The surface this binder covers is mostly loops, edged by strands and short stretches of helix, with exposed arginines beside a patch of aromatic side chains. It belongs to a pyridoxamine 5'-phosphate oxidase N-terminal domain-containing protein from Actinomycetes. Every structure and binding effect here is predicted by computer, and none is measured.

The target: MTDETARTIIDANSYLTLATADADGKPWATPVWFAADEYTDFIWLSRPTTRHSTNIAARPDVGIVVFDSTVPINQGQAVYVEAVAGEVPAAEVERAVAVFSARSVARGGRPYRAADVVEPAGFRLYRARAVAHYVLDAHDSRVPVAPGRKASGPAR

The starting minibinder, 93 residues long: HNSEREAEFLEVLEAFAEEFAQLMEEFQQLLGQGLSKEEYHDLMFDAMDEFFDNMEGFADDYPEYEKEFAELEDELEAEFIAFDAFVADFFKN

The two are predicted to dock like this:
Amino acid sequence: MTDETARTIIDANSYLTLATADADGKPWATPVWFAADEYTDFIWLSRPTTRHSTNIAARPDVGIVVFDSTVPINQGQAVYVEAVAGEVPAAEVERAVAVFSARSVARGGRPYRAADVVEPAGFRLYRARAVAHYVLDAHDSRVPVAPGRKASGPAR
Amino acid sequence: HNSEREAEFLEVLEAFAEEFAQLMEEFQQLLGQGLSKEEYHDLMFDAMDEFFDNMEGFADDYPEYEKEFAELEDELEAEFIAFDAFVADFFKN
């Protein structure tokens, strides 16, 4: 299924490319190391004063690409995501940091705690919540997919 | 005068970029010195919080260059995160 293709690409890659714009619409693209929650929330760590974070504060609509750089030329695969981004609200930090920490540990990195991403710490958690996902079909056309959709029973 | 402010700003930017490069070199030298993964990451993260806090504090003195400071911070944060991922690979083996 194309949904499984998107899940595989998201699971296999440590970085996403985040596309933001300032209030005037000037674009900016930056890589971030991320964890995915249910393939719908993309979570990363940043300082609020970075360019992409100030852009998000001004214009929360972002684009995301997760690109599999390990495939041969002409076999490239990517997930394209339209999302709304922002700093993770205080009430949601415990879940979001647990997801980010589990991904970090799985990759050989440090565990993270809520104290690492709330005052007085300078880093914060950010989240982009997907409103749409796409992959390329065999003809290089972007087709919508739903990698976060829970499987129903077979009668659906 | 504008040209004097610009020269002062560029010197401050260069000083922070140099300090960042020195911190990355120190972190790399510490990799072989017997710290646990957790000790290493806590030391590195604390130093980076201090570095970025200081840079952000200086940026308040140069509001006309707010965008340029944000661009440098974006670049240095990306470099730090890439270095942290390299460190994770080091400790994984």

The binder meets the target through its second and third helices. Its acidic residues gather around the target's Arg47, Arg51 and Arg110, and its phenylalanines lie against the target's Phe123. Each mutant is compared with the working design, meaning the best one so far.

Mutant E77F/D89E is predicted to lower affinity. In helix 3, the binder's Glu77 hydrogen-bonds to the target's Ser46 and the backbone of Arg47, which a phenyl ring cannot do, while its Asp89 has no lasting contact. Position 77 is the likelier culprit, but the mutations come together and the mutant cannot be placed reliably on the target.

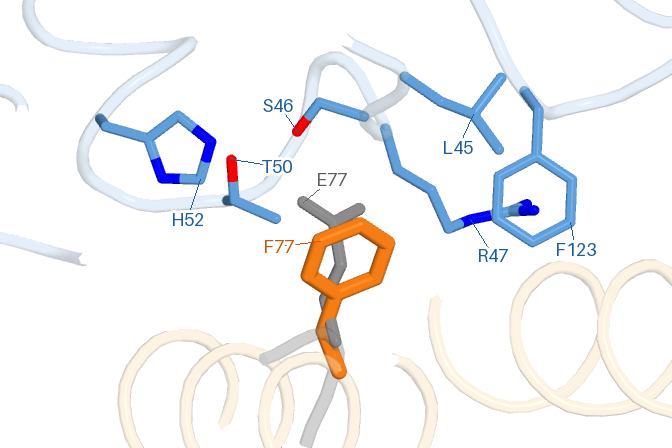
E77F near the target's Ser46, Arg47 and Thr50, with the old side chain gray, the new one orange and target residues blue. Throughout, dashed lines are the polar contacts of just the one model drawn; the text counts only contacts that most of the models share.

In a word, the prediction for F52A/E73D is worse, and by a wide margin. The binder's Phe52, in helix 2, rests against the target's Arg47 and Phe123. Its Glu73, in helix 3, forms a salt bridge with that arginine and a hydrogen bond to the target's Thr49. Losing the ring and shortening the acid could both hurt, though no trustworthy complex emerges to show how.

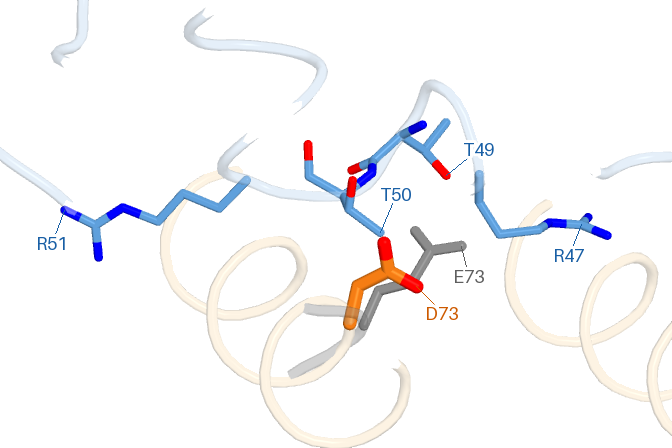
E73D, overlaid on the earlier design's pose, near the target's Arg47, Thr49 and Thr50.

With A70L/A85D, the modelled interaction is badly undermined. The binder's Ala70 sits close enough to the target's Arg51 for their backbones to hydrogen-bond, and its Ala85 grazes the target's Tyr15. Leucine may crowd the first site, or a charge may be unwelcome at the second, but the mutant's placement is too uncertain to tell.

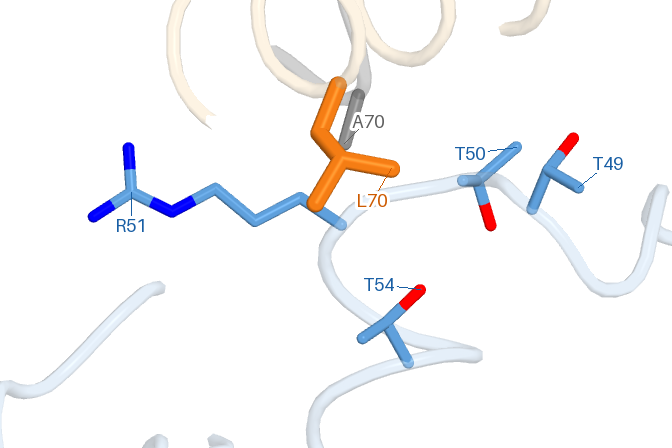
A70L beside the target's Thr50 and Arg51.

I81M is expected to enhance affinity. This helix 3 position gives up packing against the target's Trp33 and only brushes its Tyr15, while the binder's His41 and Asp49 gain contact with the target's Tyr112 and Ala121, respectively. Flexible, unbranched methionine may let the helices settle differently, since its own contacts hardly explain the gain. I81M joins the working design.

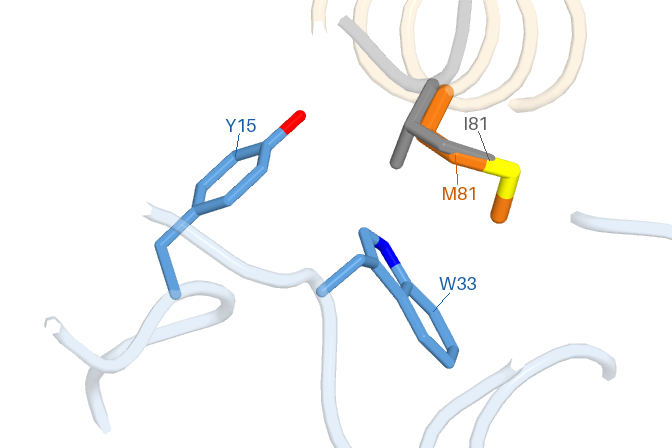
I81M with the target's Tyr15 and Trp33.

The verdict on K37Q/H41W/M55L is much better predicted binding. In helix 2, the binder's His41 hydrogen-bonds to the target's Arg110 and touches Tyr112, whereas tryptophan lies along the target's Gly109, Arg110 and Pro111. A broad ring plausibly suits that loop's exposed backbone and proline. Gln37 drops the lysine's contacts with the loop, removing a positive charge near an arginine, and position 55 has no steady contact either way. All three mutations are carried forward, with none individually credited.

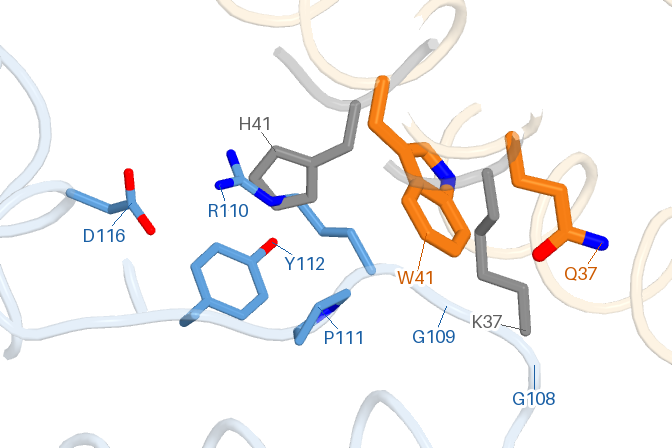
H41W and K37Q by the target's Gly109, Arg110 and Pro111.

W41F/E73A/E77A severely weakens the computed interaction and leaves no dependable complex. It shrinks the binder's new ring and removes the carboxylates that bond to the target's Ser46, Arg47 and Thr49. Alanine can replace none of that polar chemistry, although the smaller ring may also contribute.

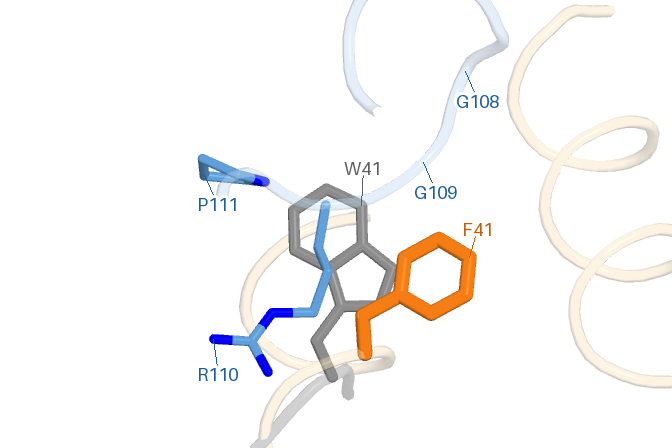
W41F against the target's Gly109, Arg110 and Pro111.

E73D alone is predicted to lower affinity sharply. The binder's aspartate still meets the target's Thr49 and Thr50 but loses Arg47, and the binder's Asp49 and Met81 come away from the target's Phe123. The charge is unchanged, so side-chain length seems to matter, perhaps by setting how the helix sits.

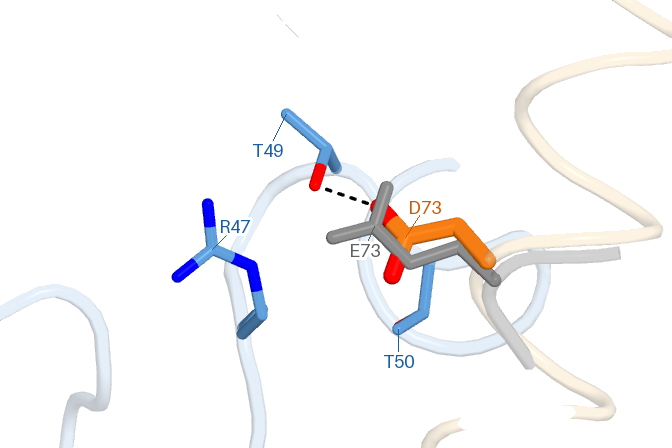
E73D with the target's Arg47, Thr49 and Thr50.

For E77A/D84E/A88E, the forecast is far worse. Alanine removes the binder's hydrogen bonds from position 77 to the target's Ser46 and Arg47. Farther along helix 3, a longer acid replaces Asp84, which skims the target's Tyr112, and a bulky charge replaces Ala88, which rests on the target's Gly108. Without a credible placement, these effects cannot be separated.

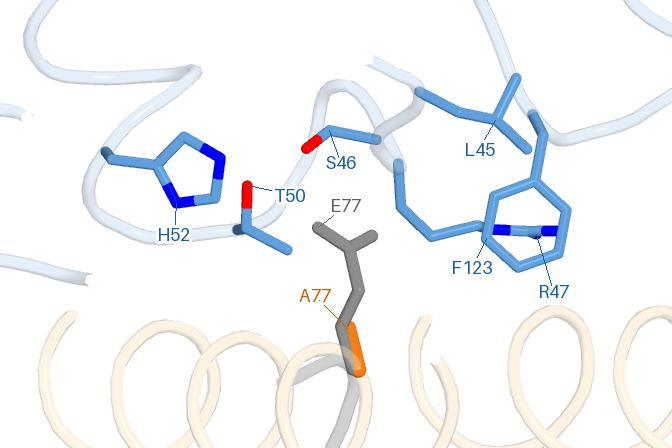
E77A, overlaid on the earlier design's pose, near the target's Ser46, Arg47 and Thr50.

Under E73D/E77D, the predicted interaction suffers greatly, and the binder's position becomes uncertain. Both acids keep their charge but have less reach toward the target's loop from Ser46 to Thr50. Since E73D is already very costly alone, this says little about aspartate at 77.

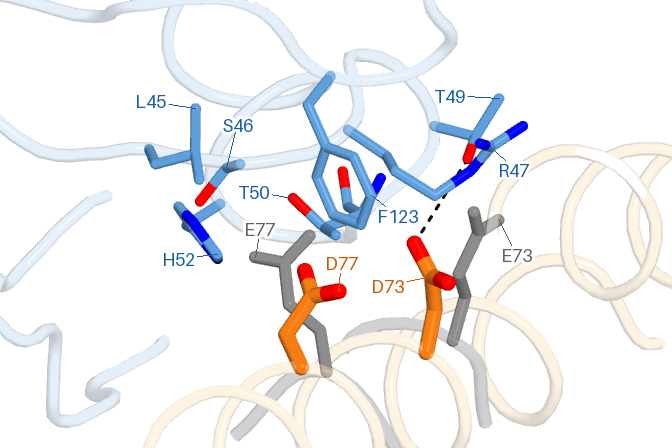
E77D and E73D near the target's Ser46, Arg47, Thr49 and Thr50.

Q22E/D53G/E73D is expected to reduce affinity. The binder's position 22, in helix 1, makes no steady contact before or after. Glycine at 53 removes a salt bridge to the target's Arg47 and may loosen helix 2, and the binder's Asp49 loses its bridge too. Here Asp73 does pair with Arg47, so keeping that bridge is not enough to rescue this mutant.

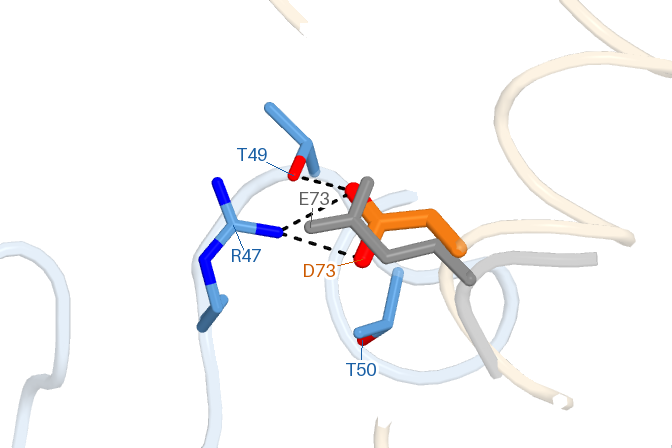
E73D among the target's Arg47, Thr49 and Thr50.

Summed up briefly, W41F/E56D/D74E is worse in the prediction. The binder's Phe41 no longer covers the target's Pro111, while Asp56 keeps the glutamate's bonds to the target's Arg47 and Thr49. Glu74 likewise preserves hydrogen bonds to the target's Trp28, Thr30 and His52, but the binder's Glu71, Glu77 and Met81 lose some packing. The smaller ring or a subtle shift of helix 3 could be responsible.

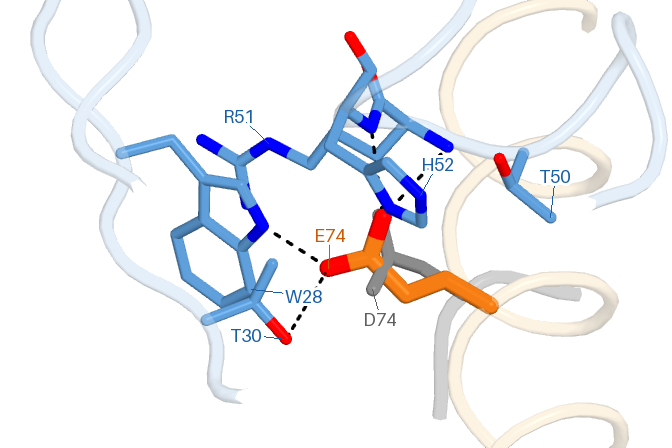
D74E with the target's Trp28, Thr30, Arg51 and His52.

D53W leaves the modelled interaction essentially undisturbed. The binder trades a salt bridge with the target's Arg47 for a glancing touch from tryptophan. Other binder acids surround that arginine, which may make this one dispensable. The working design keeps Asp53.

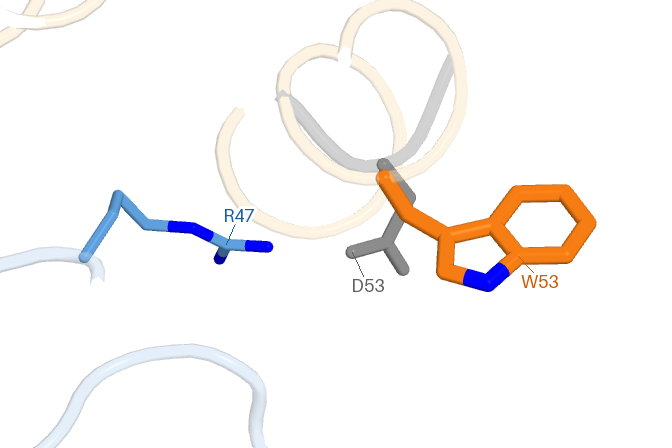
D53W beside the target's Arg47.

D49Q/D74Q comes out as lowering predicted affinity. The binder's Gln49 loses the salt bridge to the target's Arg47 and bonds to the backbone of Gly122 instead. Gln74 retains hydrogen bonds to the target's Trp28, Thr30 and His52, but not those to the backbone of Arg51 and His52. A carboxylate probably suits these backbone NH groups better than an amide does, though either mutation could account for the loss.

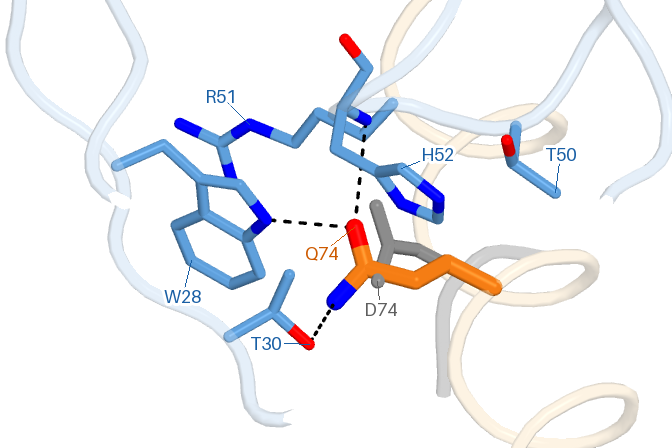
D74Q with the target's Trp28, Thr30, Arg51 and His52.

The computed result for F45W/A85H is better. In helix 2, the binder's Trp45 keeps the phenylalanine's contacts with the target's Arg110 and Tyr112 and extends to its Leu45 and Phe123. In helix 3, His85 packs against the target's Tyr15, which alanine scarcely reaches. Both larger rings appear to fill available space, and the pair enters the working design.

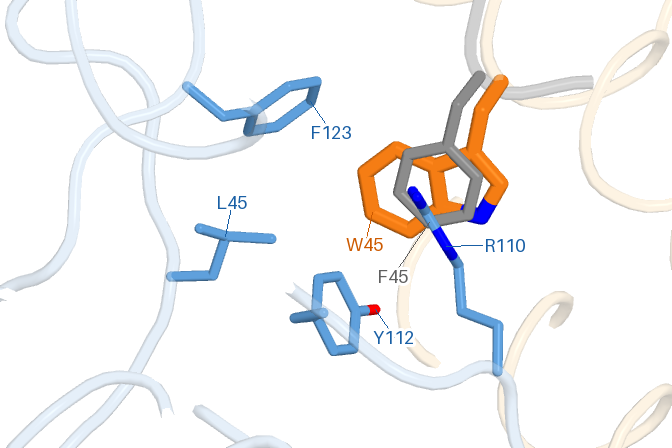
F45W among the target's Leu45, Arg110, Tyr112 and Phe123.

On this new background, E73D weakens the predicted interaction. The binder's Asp73 actually gains a salt bridge to the target's Arg47, as does Glu77. However, the binder's Asp49 and Asp53 lose theirs, and its Lys67 parts from the target's Asp22. The shorter acid seems to rearrange the wider network, so extra local bonds need not mean a better interface.

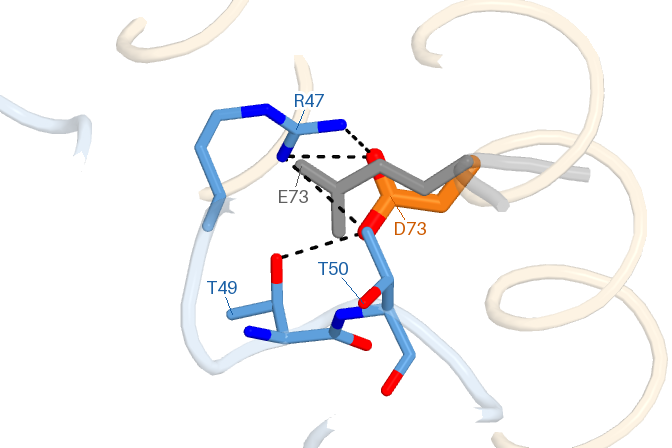
E73D next to the target's Arg47, Thr49 and Thr50.

The best design overall carries K37Q/H41W/F45W/M55L/I81M/A85H. It is predicted to bind far better than the start, with a confidently modelled interface.

Its sequence: HNSEREAEFLEVLEAFAEEFAQLMEEFQQLLGQGLSQEEYWDLMWDAMDEFFDNLEGFADDYPEYEKEFAELEDELEAEFMAFDHFVADFFKN

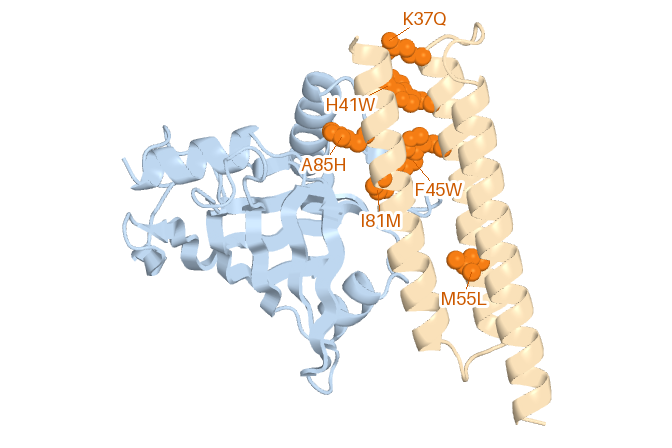
The final complex, with the target pale blue, the binder pale orange and the side chains that differ from the start as orange spheres.

The predictions favor a binder with an acidic core of contacts flanked by large rings. Glu73 and Glu77 serve the target's Ser46 to Thr50, Asp74 meets its Trp28, Arg51 and His52, and Asp49 and Glu56 pair with its Arg47. Glutamate's length at 73 is the best-supported requirement, whereas the acid at 53 appears optional.

For packing, the predictions favor Trp41 over the target's loop around Arg110, Trp45, Phe52 and Met81 around its Phe123, and His85 against its Tyr15. Of these, only Met81 is tested alone. Avoid aspartate at 73 and, more tentatively because the evidence comes from combined mutations, shrinking the rings, neutralizing the acids at 49, 74 or 77, and adding bulk at the close-fitting alanines 70 and 88.